User: The target is the DNA mismatch repair protein MutS-like N-terminal domain-containing protein from Bacillota.

Target sequence: MSKLLIQYEELKKKNSKKIYIFKVGIFYNILNEDARLVSKEIGLKLTDLSPELIKCGFPLSALEKYTNLLSEHHIEFEVVSNPASSPQNTSYDNIIKEIQGLDLNNTTCKEAFDILYNIQQKIKNIQ

Starting minibinder sequence: SNEEYDRGQMPNLRAMGENEFGKPIEDVSEGELKSVFPSPVDYAEALRLYKKLKVEIAAEKAQ

Backbone model:
Amino acid sequence: MSKLLIQYEELKKKNSKKIYIFKVGIFYNILNEDARLVSKEIGLKLTDLSPELIKCGFPLSALEKYTNLLSEHHIEFEVVSNPASSPQNTSYDNIIKEIQGLDLNNTTCKEAFDILYNIQQKIKNIQ
Amino acid sequence: SNEEYDRGQMPNLRAMGENEFGKPIEDVSEGELKSVFPSPVDYAEALRLYKKLKVEIAAEKAQ
């Protein structure tokens, strides 16, 4: 799961009565339990991304429109100023997980070399 | 990666068609897209994602 979901869970642990709104690229995103509430109350379409992740979102220019609707429905919200998720950081985390998941006891030398070469190319594409 | 980022953005772009215009994203015009993303930098990114998504939708319909 992404760093964004970890950040979301930490924020909900500190204050579960707010919903949290995250900027990702050209959209604001609302996650999981927050997304279910917002969709129910103000009608944003839910998207099921995985068994652990549902979301709704809106374009950056619509922030005032949707935060006004949230306020009208007495929903407390916070626009998160330091979203943890970035494409670069997420890409490094995925590479780390790939390495951690290797079963070297059942990997030939050729397979290990091919895996390492592919990882090296992925890192070059991030930089 | 750029591909993971793009995949994550496609659900947002699809939902925007319904939420903002009441229609499927493939029926949203470039002019309508620009009205939602008036910043030139944001519009360039939106347009890139929009064109990529239309190719993906066309491929899905061809199956």
């Amino acid at each position: 799961m992404s760093k964004l979901l970890i950040q979301y869970e930490e924020l909900k642990k500190k204050n579960s009565k707010k919903i949290y709104i995250f900027k990702v690229g050209i959209f604001y995103n609302i996650l999981n339990e927050d997304a279910r509430l917002v969709s129910k109350e103000i009608g944003l379409k839910l998207t099921d991304l995985s068994p652990e992740l549902i979301k709704c979102g809106f374009p950056l220019s619509a922030l005032e429109k949707y935060t006004n609707l949230l306020s009208e429905h007495h929903i407390e919200f916070e626009v998160v100023s330091n979203p943890a998720s970035s494409p670069q950081n997420t890409s490094y985390d995925n590479i780390i997980k790939e390495i951690q998941g290797l079963d070297l006891n059942n990997t030939t030398c050729k397979e290990a070399f091919d895996i390492l070469y592919n990882i090296q190319q992925k890192i070059k594409n991030i930089q | 990666s750029n591909e993971e980022y793009d995949r994550g953005q496609m659900p947002n772009l699809r939902a925007m068609g319904e939420n903002e215009f009441g229609k499927p994203i493939e029926d949203v015009s470039e002019g309508e897209l620009k009205s939602v993303f008036p910043s030139p930098v944001d519009y360039a990114e939106a347009l890139r994602l929009y064109k990529k998504l239309k190719v993906e939708i066309a491929a899905e319909k061809a199956q």

Expert: Every structure and effect on binding described here is a computed prediction, not a measurement.

User: What happens with V41E in the binder's third helix?

Expert: V41 has no lasting contact with the target in the starting design. The mutant ranks about the same, so the starting design remains the parent sequence. Glutamate finds no partner either, which probably explains why the added charge matters little.

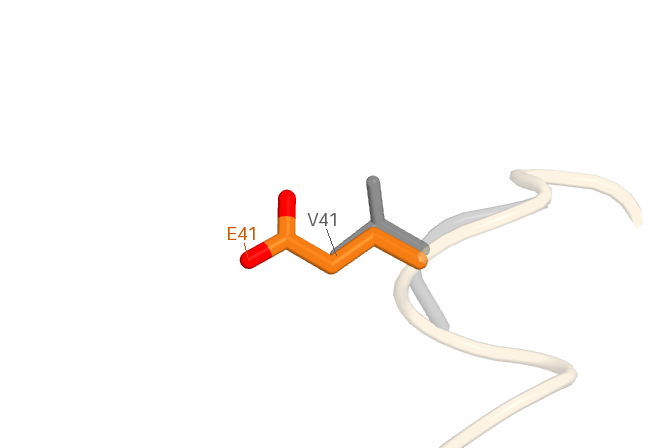
V41E, with no target residue near enough to draw; close-ups show the old side chain in gray, the new in orange and any target residues in blue. Each close-up shows one of several predicted models, with close polar atoms joined by dashes; the description keeps to bonds found in a majority of the models.

User: What about P11A, in the first helix?

Expert: P11 rests against the target's T47 and L49. This mutant ranks better and becomes the parent sequence. Alanine keeps only the T47 contact, while the binder's Y5 gains one with the target's V24. Proline lacks the backbone NH used in helical hydrogen bonding, so alanine may let this helix settle more comfortably against the target.

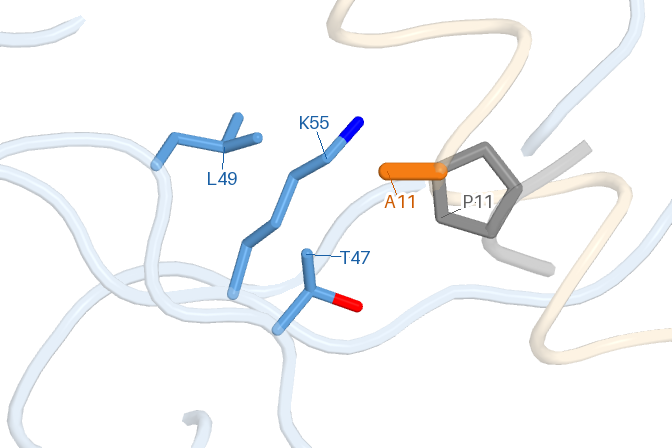
P11A beside the target's T47, L49 and K55.

User: With A11 in place, how does N12L fare?

Expert: N12, also in the first helix, lies against the target's F27 and hydrogen bonds to its N29 and K55. Leucine ranks better, and the change joins P11A in the parent sequence.

L12 gives up those hydrogen bonds and contacts the target's F27 and C56. The binder's G8 also loses its backbone hydrogen bond to target K55, while the binder's Q9 gains one to the backbone of target I26. The likely reason for the improvement is that this patch suits a nonpolar side chain, whose burial outweighs the lost polar contacts. Leucine also favors a helix more than asparagine does.

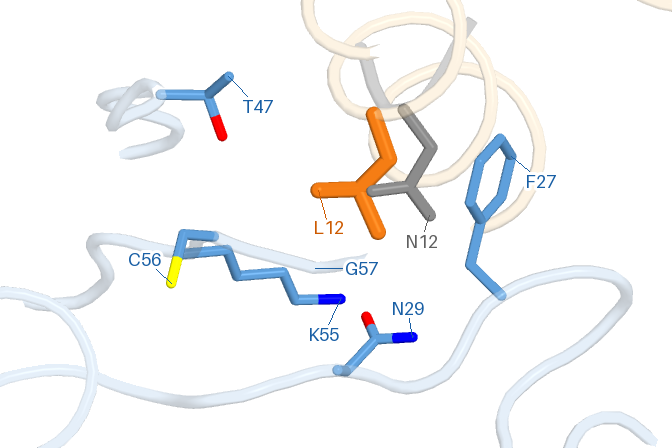
N12L among the target's F27, N29, T47, K55, C56 and G57.

User: What does F37Y do in the loop before the third helix?

Expert: F37 sits against the target's I26, F27 and P59. The ranking hardly moves, and phenylalanine stays. Tyrosine keeps I26 and P59 and hydrogen bonds to the I26 backbone, but loses F27. Elsewhere, binder E20 gains target P59, and binder L49 gains target I26 as binder D42 loses it. These gains and losses may simply cancel.

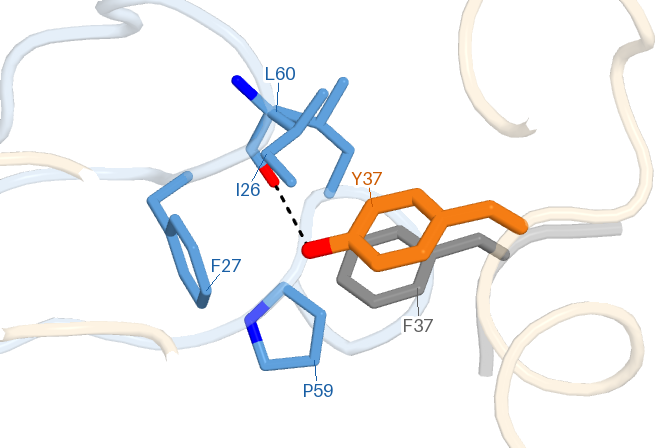
F37Y with the target's I26, F27, P59 and L60.

User: And A44R, in the third helix?

Expert: A44 makes no consistent contact with the target. The mutant ranks level with the parent sequence and is not kept. Arginine reaches far enough to hydrogen bond to the target's Q127, but a bond to a probably mobile chain end may be worth little.

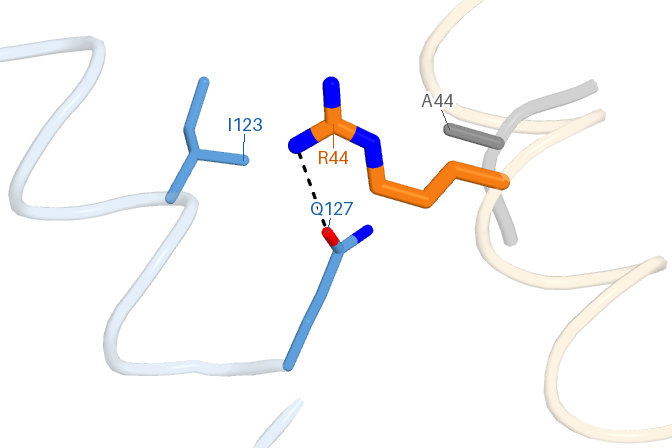
A44R near the target's I123 and Q127.

User: Back in the first helix, what is the effect of Q9M?

Expert: Q9 hydrogen bonds to the target's backbone at V24 and I26. Methionine ranks about equally, leaving glutamine in place. It trades those bonds for a nonpolar contact with V24, which suggests that a flexible, uncharged side chain can make up for them through packing.

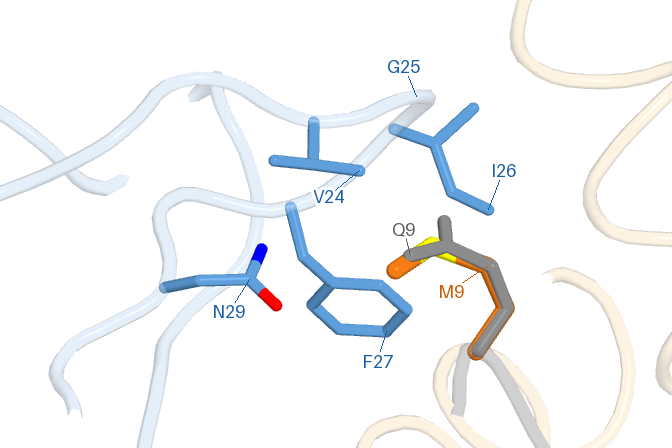
Q9M alongside the target's V24, G25, I26, F27 and N29.

User: How about Q9K at the same position?

Expert: The starting point is again glutamine, bonded to the backbone of target V24 and I26. This mutant ranks worse and is dropped. Lysine only grazes the target's F27, while binder Y5 loses target G25 and binder M16 loses F27. Since methionine is tolerated, the missing hydrogen bonds cannot be the whole explanation. A charge probably fits poorly beside these nonpolar residues, offering little in return and disturbing nearby packing.

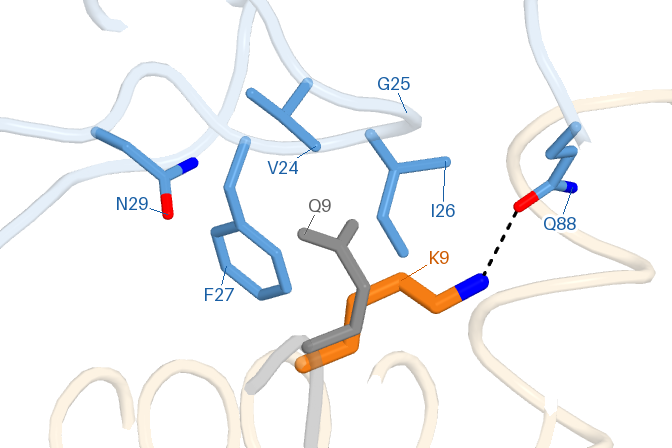
Q9K with the target's V24, G25, I26, F27, N29 and Q88.

User: What comes of E20L, further along the first helix?

Expert: E20 forms a salt bridge with the target's K65, and both touches and hydrogen bonds to its Y66. The ranking is essentially unchanged, so E20 stays. Leucine lies against the target's P59 and Y66, and this nonpolar packing seems to compensate for the lost polar interactions.

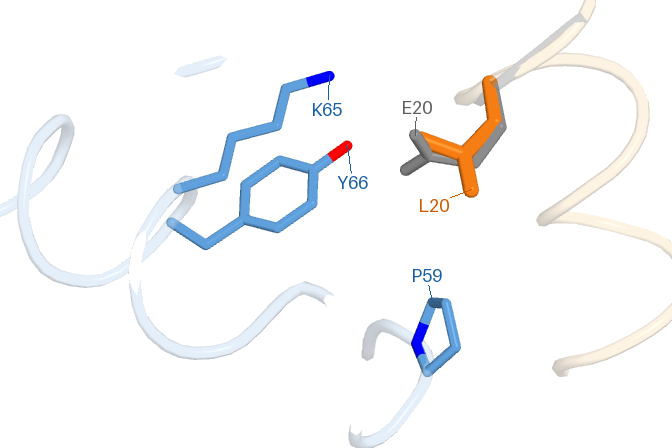
E20L, with the old binder overlaid on the new pose, beside the target's P59, K65 and Y66.

User: How does R7Q compare?

Expert: R7, in the first helix, just brushes the target's L49. Mutant and parent sequence rank alike, and arginine is retained. Glutamine brushes L49 just as lightly, and the binder's Y5 loses a contact with the target's S86. Position 7 appears too peripheral for its charge to count for much.

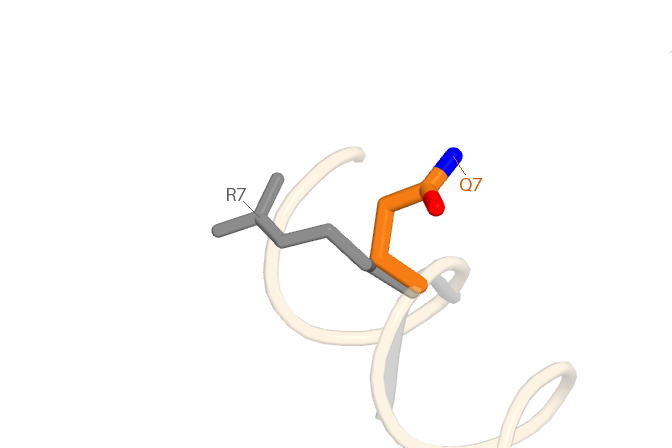
R7Q, with no target residue close enough to show.

User: What about N2S, near the binder's N-terminus?

Expert: N2 makes only glancing contact with the target's Q88. Serine ranks much the same and is not adopted. It has no stable contact with the target, and binder Y5 again loses target S86. Neither interaction seems to contribute much to predicted binding.

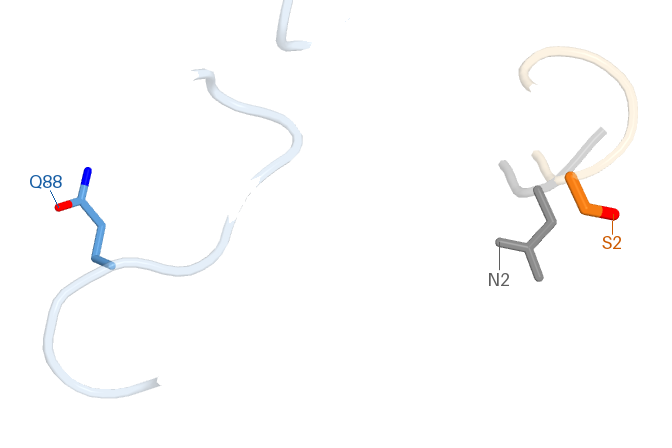
N2S near the target's Q88.

User: Returning to the third helix, what does V41I do?

Expert: In the current parent sequence, V41 touches the target's I96. The change makes no real difference to the ranking, so valine remains. Isoleucine meets the target's Y92 instead, apparently exchanging one hydrophobic contact for another of similar value.

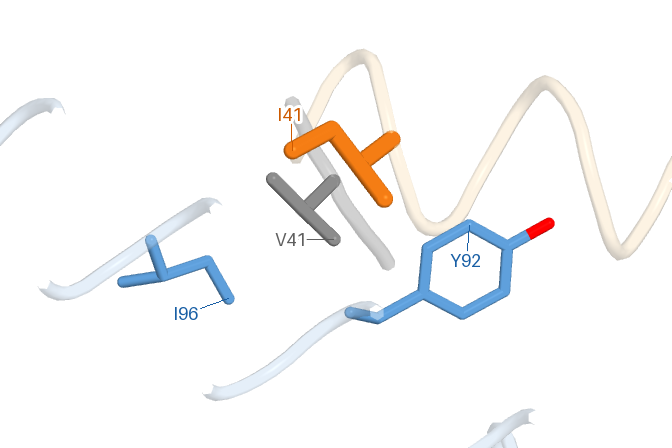
V41I with the target's Y92 and I96.

User: And N19D, in the first helix?

Expert: N19 rests on the target's L44 and hydrogen bonds to the backbone of its K45. The mutant ranks on a par with the parent sequence, which keeps asparagine. Aspartate preserves those interactions and also leans against K45. The arrangement is probably too similar for the new charge to matter.

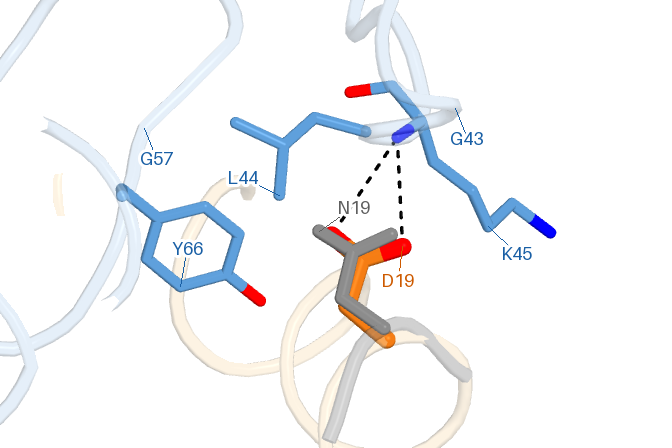
N19D among the target's G43, L44, K45, G57 and Y66.

User: What happens with E4Y?

Expert: E4, early in the first helix, has no persistent partner on the target. The ranking holds steady, and the change is set aside. Tyrosine finds no lasting partner either, so its ring presumably has nothing to bury itself against.

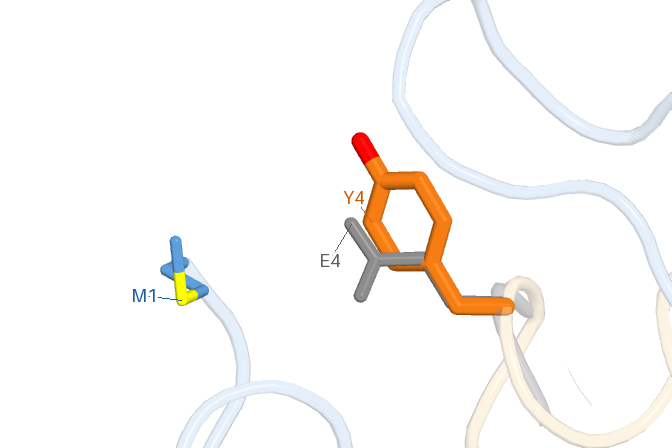
E4Y with the target's M1.

User: How does Q9F fare?

Expert: It replaces the first-helix glutamine that bonds to the backbone of target V24 and I26. Phenylalanine ranks worse, so Q9 stays. The ring contacts the target's V24, G25 and F27, but binder Y5 loses target G25 and S86, and binder M16 loses F27. A rigid, bulky ring may push its neighbors out of place where flexible methionine can adapt. The G25 and F27 losses also occur with lysine, hinting that they matter in both mutants.

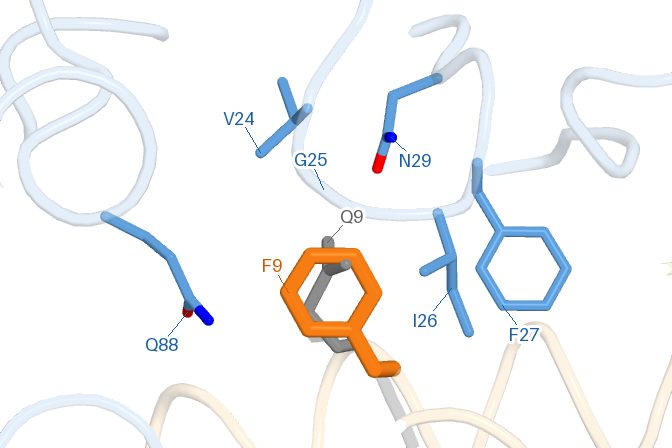
Q9F beside the target's V24, G25, I26, F27, N29 and Q88.

User: What about V36N, in the second helix?

Expert: V36 touches the target's P59, and its backbone hydrogen bonds to target S61. Asparagine ranks about the same and is not carried forward. It keeps these interactions, while the binder's P38 gains contact with S61. A backbone bond needs no particular side chain, which may explain the tolerance.

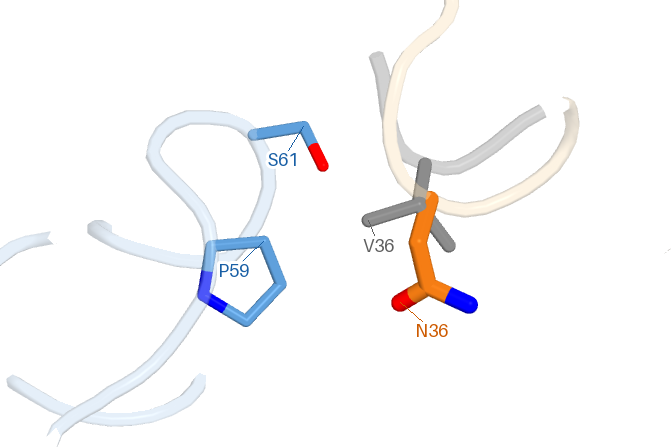
V36N next to the target's P59 and S61.

User: What does R48S do in the third helix?

Expert: R48 only skims the target's Q127. There is no appreciable shift in rank, and the parent sequence stands. Serine makes no regular contact, and binder Y5 loses target S86. As with A44R, the target's chain end seems to offer little.

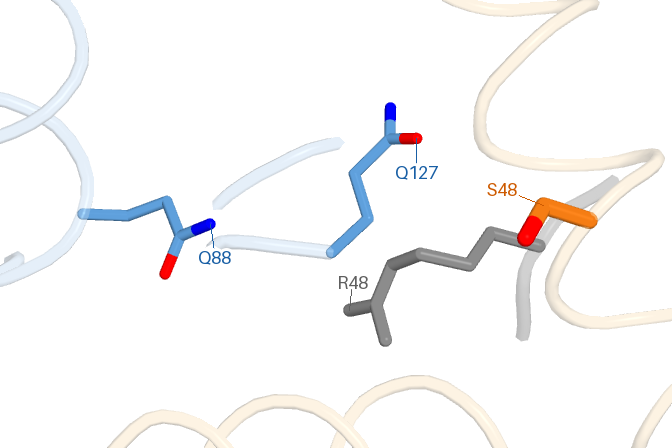
R48S with the target's Q88 and Q127.

User: How does E18D, in the first helix, compare?

Expert: E18 lies against the target's K45. The mutant ranks roughly even with the parent sequence, so glutamate stays. The shorter aspartate keeps that contact and adds a salt bridge to K45. Competition from water may leave such a pairing with little net benefit.

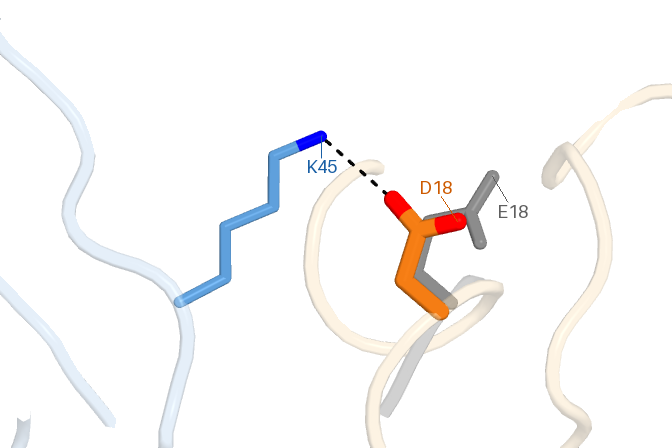
E18D beside the target's K45.

User: Which design is best overall?

Expert: The one carrying P11A and N12L. It ranks far better than the starting design, and its interface is predicted with confidence.

Final sequence: SNEEYDRGQMALLRAMGENEFGKPIEDVSEGELKSVFPSPVDYAEALRLYKKLKVEIAAEKAQ

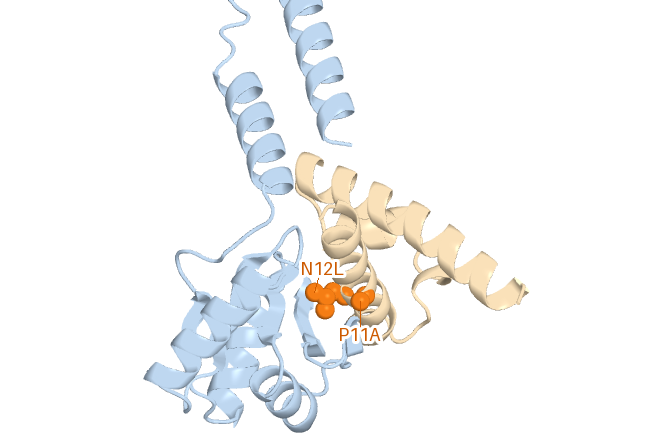
The whole final complex, with the target in pale blue, the binder in pale orange and the side chains changed by P11A and N12L as orange spheres.

User: What does this target want from a binder?

Expert: The predictions favor nonpolar coverage of the target's I26, F27 and P59. The binder's L12, L13, M16 and F37 gather around F27, with M16, V36 and F37 covering P59, and F37, D42 and E45 meeting I26. In the first helix, they prefer alanine to proline at position 11 and leucine to asparagine at position 12, even at the cost of hydrogen bonds.

Binder position 9 does best with a flexible, uncharged side chain, either glutamine bonding to the target's backbone or methionine resting on its V24. Lysine and phenylalanine are the ones to avoid there, as both rank worse and cost the binder's Y5 and M16 some of their packing.

Around this center, binder positions 18, 19 and 20 meet the target's L44, K45, K65 and Y66 and tolerate the alternatives tried. An added hydrogen bond or salt bridge at the edge brings no clear predicted gain. The predictions instead favor a proline-free first helix that holds hydrophobic side chains snugly against the target's F27.